# Substitutions in a minibinder against a RelE/ParE family toxin

The target was a type II toxin-antitoxin system RelE/ParE family toxin from Halobacteria.

Target sequence: MPLTVSEVTLHTEYVFSDLSSSKFSDQDKEDVLDDVDELREQLTTWNRYLNQSLGTLTTDGPHTVYRRRVGDLRSYFVRDGDTLWCIGVGERKNTYDRDLDKIIKRADTL

Starting minibinder sequence: MLKIDIYPAGPEPPTAAFVRVKDENGKLLAVFLVAILNPEVENFEDRVFEVDLPKEGRKVRLKNLDELIDFVKKEVSQ

Predicted complex (target, then binder):
């Protein structure tokens, strides 16, 4: 079954909250924004499927969480209809379980 | 000759934005985290912005877009 999207966007409030610590550099923030723009081009312009472009994390709930490596960070995405949302960022060294609880709670608010 | 991009991605109406500042060659100079304090105001140029400066432990409130642009230009030029 093909998993395609028509839009890739970023939840500014949630991602702003994740990146507000003084430990994140301006380059870290730019890398996250650039990655969303690149993924948008891949998925909407080049007609690629989600499973070809993203790693998938299995959850117990209704959400499929996708992840990408962005330098020393990890960005997380969920699909809401035809829109793929970057909905969170964590340090790459964090365990997936810690980050996933946050992401699932946020996904319920879309 | 700075390039300034304001990135107020969803949800609508945005209450926050990233402001990216690059030089003429595309070199990143800064990324500012900016709150939009009155997102209900129809004209974006008249909204009130609050720039977060976490390394200095302060926030700067700016009355409109022109003041935001002037502030970020000064901040990267010093």
């Amino acid at each position: 079954m093909p998993l395609t999207v028509s839009e890739v966007t970023l939840h500014t409030e949630y991602v702003f909250s994740d990146l507000s610590s003084s430990k994140f550099s301006d380059q870290d923030k730019e890398d996250v924004l650039d990655d969303v723009d690149e993924l948008r081009e891949q998925l909407t312009t080049w007609n690629r499927y989600l499973n070809q472009s993203l790693g998938t994390l299995t959850t117990d709930g209704p959400h499929t969480v996708y992840r990408r490596r962005v330098g020393d960070l990890r960005s997380y995405f969920v699909r809401d209809g035809d829109t793929l949302w970057c909905i969170g960022v964590g340090e790459r060294k964090n365990t997936y379980d810690r980050d996933l609880d946050k992401i699932i709670k946020r996904a319920d608010t879309l | 000759m700075l390039k300034i991009d304001i990135y107020p991605a969803g949800p609508e109406p945005p209450t926050a934005a990233f402001v990216r500042v690059k030089d003429e060659n595309g070199k990143l100079l800064a990324v500012f985290l900016v709150a939009i304090l009155n997102p209900e105001v129809e004209n974006f140029e008249d909204r009130v912005f609050e720039v977060d400066l976490p390394k200095e432990g302060r926030k700067v409130r700016l009355k409109n877009l022109d003041e935001l642009i002037d502030f970020v230009k000064k901040e990267v030029s010093q």

All structures and binding effects described here were predicted by computation, and none was measured.

Round 1. The predicted verdict on A9N was a binder equivalent to the starting design. In a binder loop, A9 had rested against target L10 and made a backbone hydrogen bond to target T12. Asparagine kept both contacts and added hydrogen bonds to the same two residues. Other contacts shifted, with binder Y7, G10 and P11 each losing one, so gains and losses may have cancelled. The starting design remained the template, meaning the best design so far, on which the next variant was built.

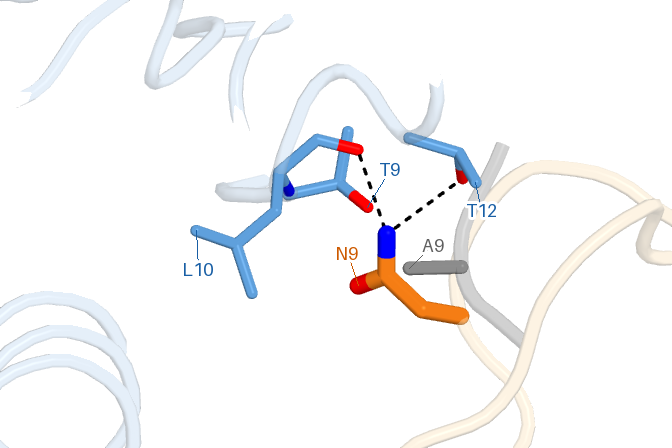
A9N beside target T9, L10 and T12, with the old side chain in gray, the new one in orange and target residues in blue. The close-ups each come from a single predicted structure, whose polar contacts are dashed; the discussion ignores those that don't recur across predictions.

Round 2. The predicted effect of L28Q was weaker binding. This loop leucine had lain against target Q27 and E30, whose side chains offer nonpolar stems despite their polar tips. Glutamine may have suited that surface less well, but the variant could not be placed reliably on the target, leaving no new contacts to examine. The template kept its leucine.

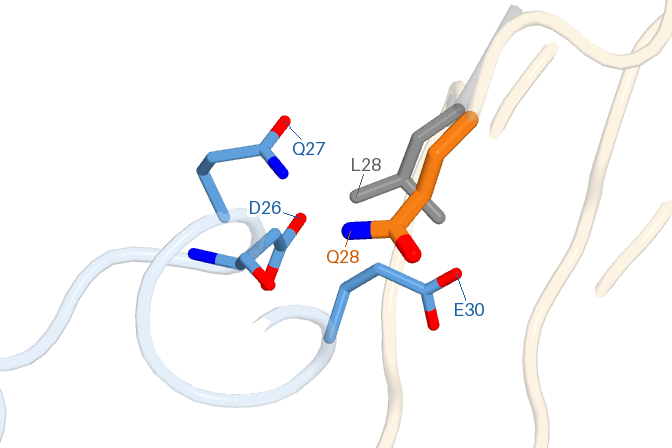
L28Q, overlaid on the earlier design's pose, near target D26, Q27 and E30.

Round 3. Introduced together, F18L+L29K+V31H were a predicted setback for binding. On the binder's second strand, F18 had touched target T12, V15, L19 and L33. On its third, V31 had met target D26, K29 and E30, while binder L29 only grazed target D26. Shrinking an aromatic residue on a hydrophobic patch was a plausible cost, but with three changes and no dependable model of the complex, none could be singled out. All three were dropped.

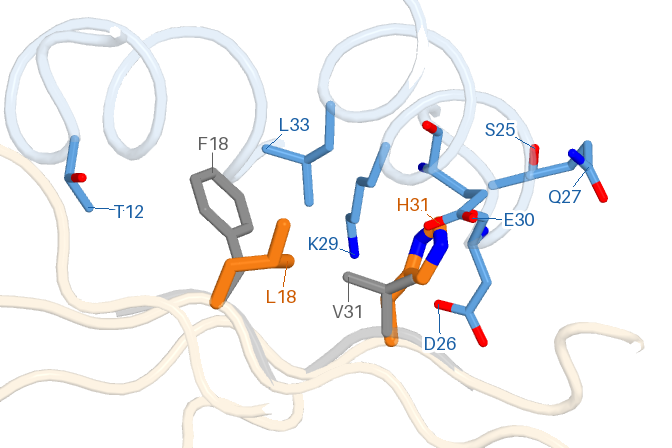
F18L and V31H, overlaid on the earlier design's pose, with target residues including T12, D26, K29, E30 and L33.

Round 4. The A16H+D52H+K59V variant's modelled grip on the target was far tighter than before. On the binder's second strand, A16 had touched only target F16, whereas histidine reached target T12, E13 and F16 and made a backbone hydrogen bond to T12. Binder position 52, on the fourth strand, went from no lasting contact to lying against target F16 as well. Binder position 59, on the fifth, had no steady partner in either form. Elsewhere, binder G10 and K55 gained hydrogen bonds to the backbones of target L10 and S22, while binder A9 and T15 each lost a hydrogen bond. Fuller coverage of target F16 by two rings may have helped, although no substitution was tested alone. This variant became the template.

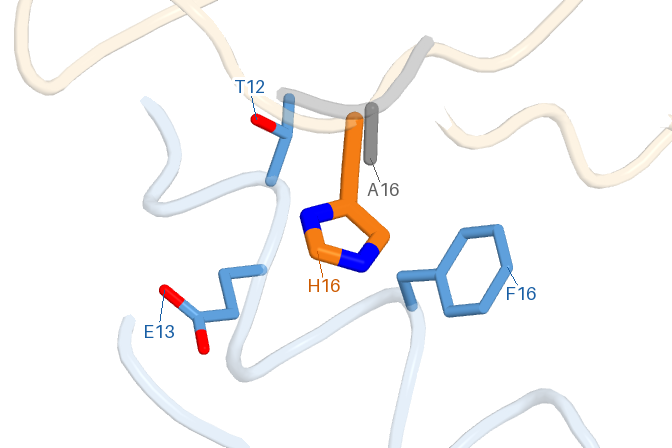
A16H with target T12, E13 and F16.

Round 5. P8K gave a binder expected to be tighter than the template. Proline and lysine alike only brushed target T12 from this loop position, and the one added contact lay elsewhere, between binder L33 and target L19. Removing proline's constraint on the backbone might have let the binder settle differently, but the contacts did not clearly explain the gain. P8K was carried forward.

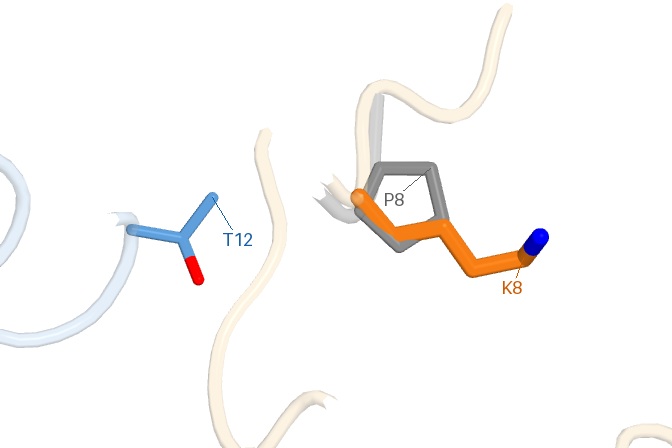
P8K with target T12.

Round 6. For A35K, the computed verdict was an equivalent binder. Alanine on the binder's third strand had scarcely reached target F16, and the longer lysine lay against it. Lysine's hydrocarbon stem can cover an aromatic ring, but holding such a flexible chain still has a cost that may have offset the contact. The template was unchanged.

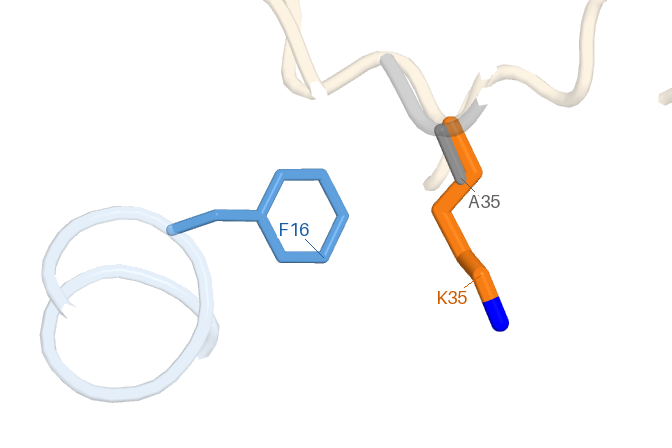
A35K with target F16.

Round 7. The expected effect of A17V was stronger binding. Alanine on the binder's second strand had grazed target F16, whereas valine made no lasting target contact, and binder F18, V31 and P54 each lost one. The contacts therefore did not account for the result. Valine favors strand conformations and may have steadied the segment holding binder H16 and F18. A17V joined the template.

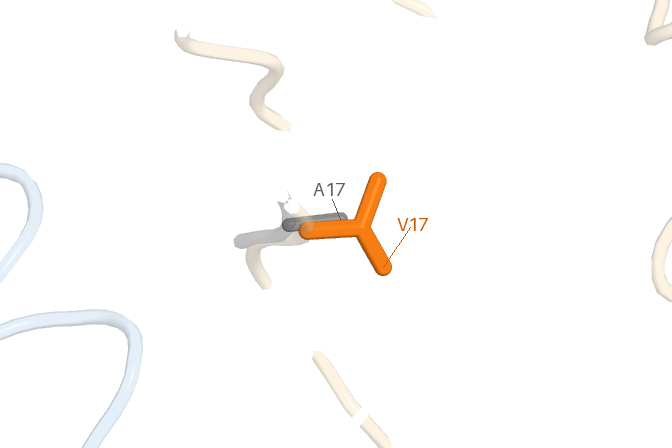
A17V, with no target residue close enough to be drawn.

Round 8. Introduced into the binder, L33W was a large predicted setback. This third-strand leucine had sat among target F16, L19, S20 and K29, and tryptophan met the same residues. However, binder P54 lost its contact with target S20 and binder K55 its hydrogen bond to target S22, while binder Y7 and R20 gained contacts with target D37. The bulky ring may have tilted the binder away from the target's serine-rich loop. Leucine was retained.

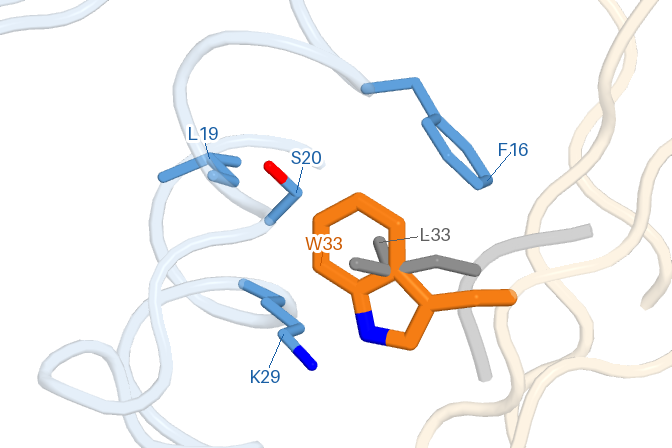
Binder L33W among target F16, L19, S20 and K29.

Round 9. The K22R variant's predicted hold was no tighter or looser than before. Lysine on the binder's second strand had formed a salt bridge with target E30, and arginine reproduced it. Either positive side chain apparently served this acidic partner, and the template kept lysine.

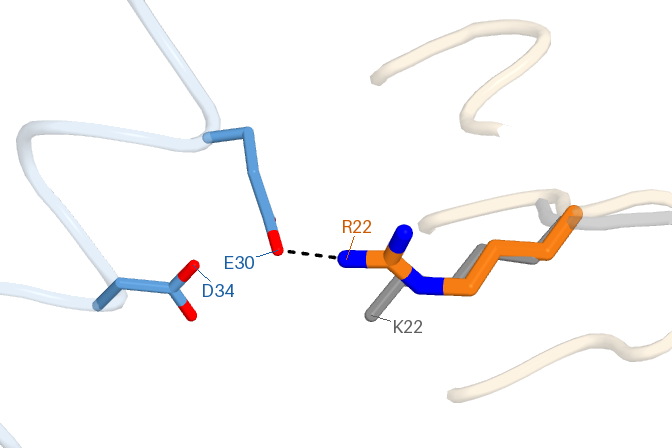
K22R with target E30 and D34.

Round 10. A9K+R20N+A30E gave a binder modelled as far looser than the template. Binder loop position 9 traded its contact with target L10 for a salt bridge to target D37, but came close to the positive target R40. On the second strand, binder R20 had paired with target E30 and D34, and the short, neutral asparagine lost both salt bridges. On the third, the new glutamate pressed a negative charge against target D26, which alanine had only skimmed. Binder G10 also lost its backbone hydrogen bonds to target L10 and T12. Lost pairing and new repulsion could both have contributed, in unknown shares. The set was discarded.

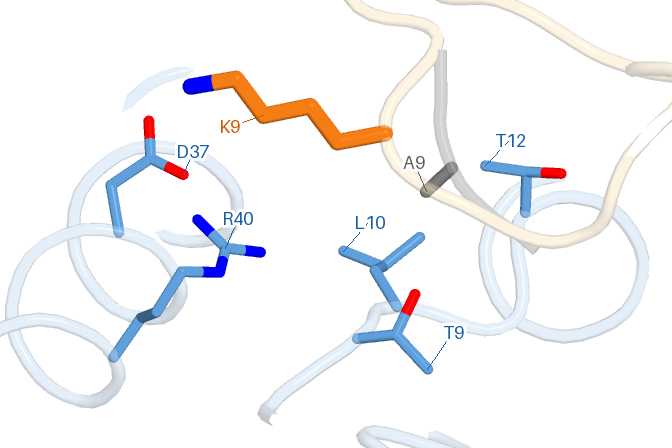
A9K with target T9, L10, T12, D37 and R40.

Round 11. The predicted verdict on Y7R was a severely impaired binder. Tyrosine on the binder's first strand had leaned on target L33. Arginine gave that up for a salt bridge with target D37, which also brought it near the like charge of target R40. The new ion pair apparently could not repay the lost packing and the repulsion, a reason to check an acidic residue's neighbors before pairing with it. Tyrosine stayed.

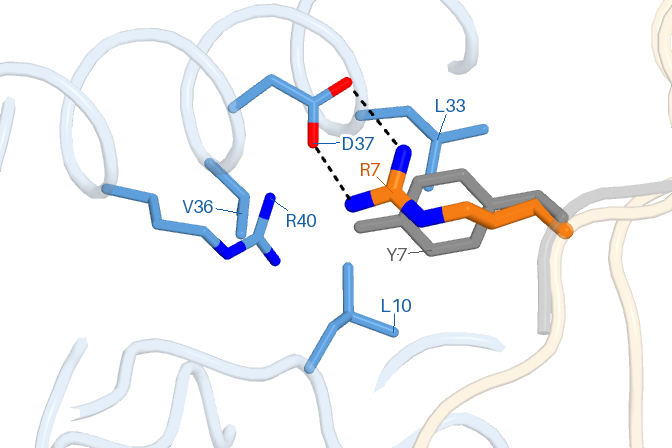
Y7R with target L10, L33, V36, D37 and R40.

Round 12. The predicted effect of L28H was weaker binding. In the template, this loop leucine spanned target D26, Q27 and E30. Histidine hydrogen-bonded to target D26 but remained packed only against E30. Together with L28Q, this suggested that a nonpolar side chain fitted here better than a polar one, even one that found a partner. The substitution was not kept.

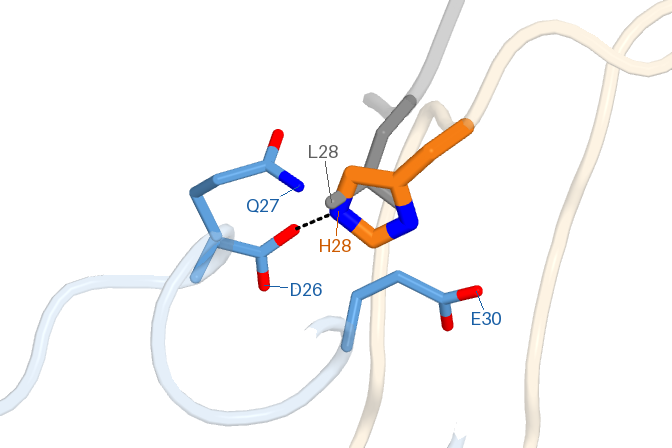
L28H with target D26, Q27 and E30.

Round 13. Placed in the template, F18Y was a setback for computed binding. From the binder's second strand, phenylalanine had contacted target L10, T12, V15, F16 and L33. Tyrosine hydrogen-bonded to the backbone of target F16 and reached target L19, but left L10, T12 and V15. Binder G10 also lost its hydrogen bonds to target T12. Accommodating the hydroxyl probably displaced the ring within this largely hydrophobic patch, and phenylalanine was retained.

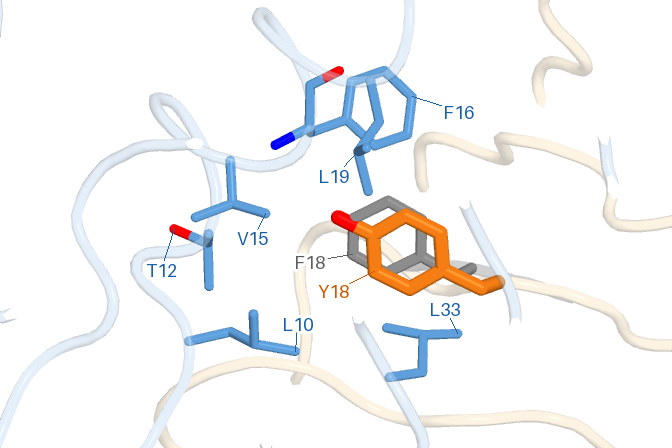
F18Y among target L10, T12, V15, F16, L19 and L33.

Round 14. The P11R variant's modelled grip was about the same as before. This loop proline had touched target H11 and W85, and arginine kept only W85. Binder G10 again lost its hydrogen bonds to target T12, this time without an evident penalty, which cautioned against blaming those bonds alone in other rounds. The contacts did not show what compensated. The template stood.

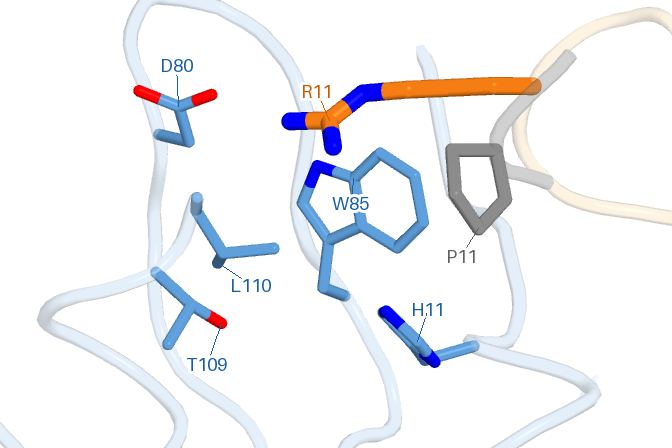
P11R with target H11, D80, W85, T109 and L110.

Round 15. R20Y produced a binder predicted to be far looser than the template. The second-strand arginine had rested on target L33 while forming salt bridges with target E30 and D34. Tyrosine lay against target E30 and L33 but had no charge to offer, and binder G10, P11 and H16 each lost a contact with target H11 or T12. Packing alone seemed a poor replacement for a positive charge on this acidic helix face, so arginine stayed.

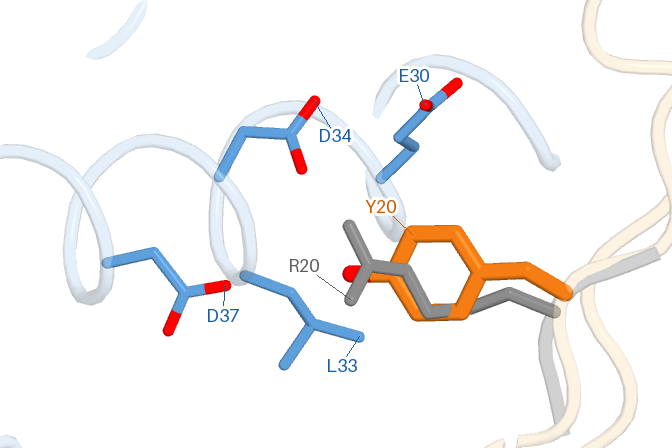
R20Y with target E30, L33, D34 and D37.

Round 16. For Y7H, the computed verdict was an impaired binder. Histidine on the first strand touched target L33 just as tyrosine had, and nothing was lost elsewhere, so the contacts left the decline unexplained. Read alongside Y7R, it hinted that the position preferred a larger, uncharged aromatic ring. The template was unchanged.

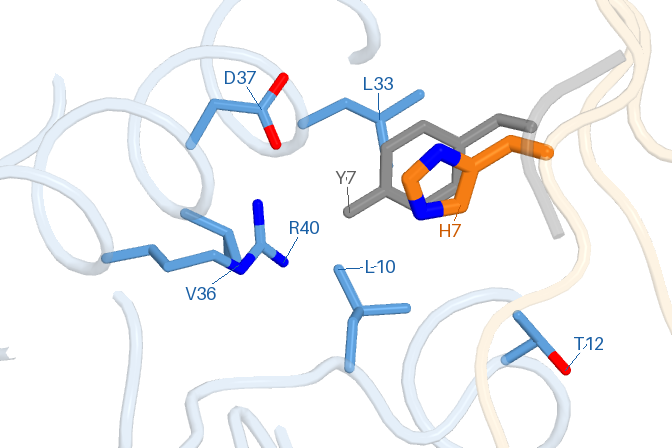
Y7H with target L10, T12, L33, V36, D37 and R40.

Round 17. The expected effect of F18M was much weaker binding. Methionine kept the second-strand phenylalanine's contacts with target V15, F16 and L33 and added target L19 but, like tyrosine, lost target L10 and T12. Binder G10 and V31 each lost a backbone hydrogen bond as well. Hydrophobicity alone appeared insufficient, and the flat, rigid shape of phenylalanine probably mattered too. F18M was dropped.

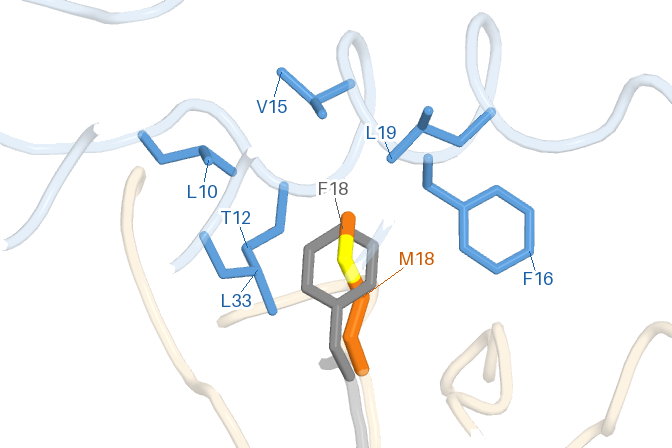
F18M among target L10, T12, V15, F16, L19 and L33.

The best design overall was the template reached in round 7, carrying P8K+A16H+A17V+D52H+K59V. It was predicted to bind far better than the starting design, and its interface was modelled with confidence.

Final sequence: MLKIDIYKAGPEPPTHVFVRVKDENGKLLAVFLVAILNPEVENFEDRVFEVHLPKEGRVVRLKNLDELIDFVKKEVSQ

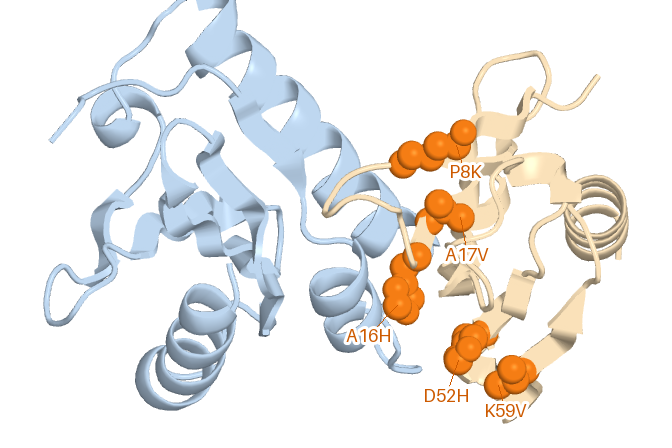
The whole final complex, with the target in pale blue, the binder in pale orange and side chains that differ from the start as orange spheres.

Against this target, the predictions favored a closely fitted hydrophobic center bordered by matched charges. The center relied on binder F18 against target L10, T12, V15, F16 and L33, and on binder L33 beside target F16 and L19. Around it, they favored tyrosine at binder position 7, leucine at 28, arginine at 20 to pair with target E30 and D34, and either lysine or arginine at binder position 22.

The largest predicted gain came with histidines at binder positions 16 and 52, both touching target F16, though their effects were never separated from each other or from K59V. Lysine at binder position 8 and valine at 17 also improved computed binding with little or no direct contact, so residues next to the contact positions deserved attention too.

The predictions argued against tryptophan at binder position 33, a hydroxyl or a flexible chain at 18, polar residues at 28, a smaller ring at 7 and loss of the positive charge at 20. Variants that brought like charges near target R40 or D26 also fared badly, although other contacts changed with them. A new hydrogen bond or salt bridge did not improve predicted binding when the side chain gave up well-fitted packing to make it.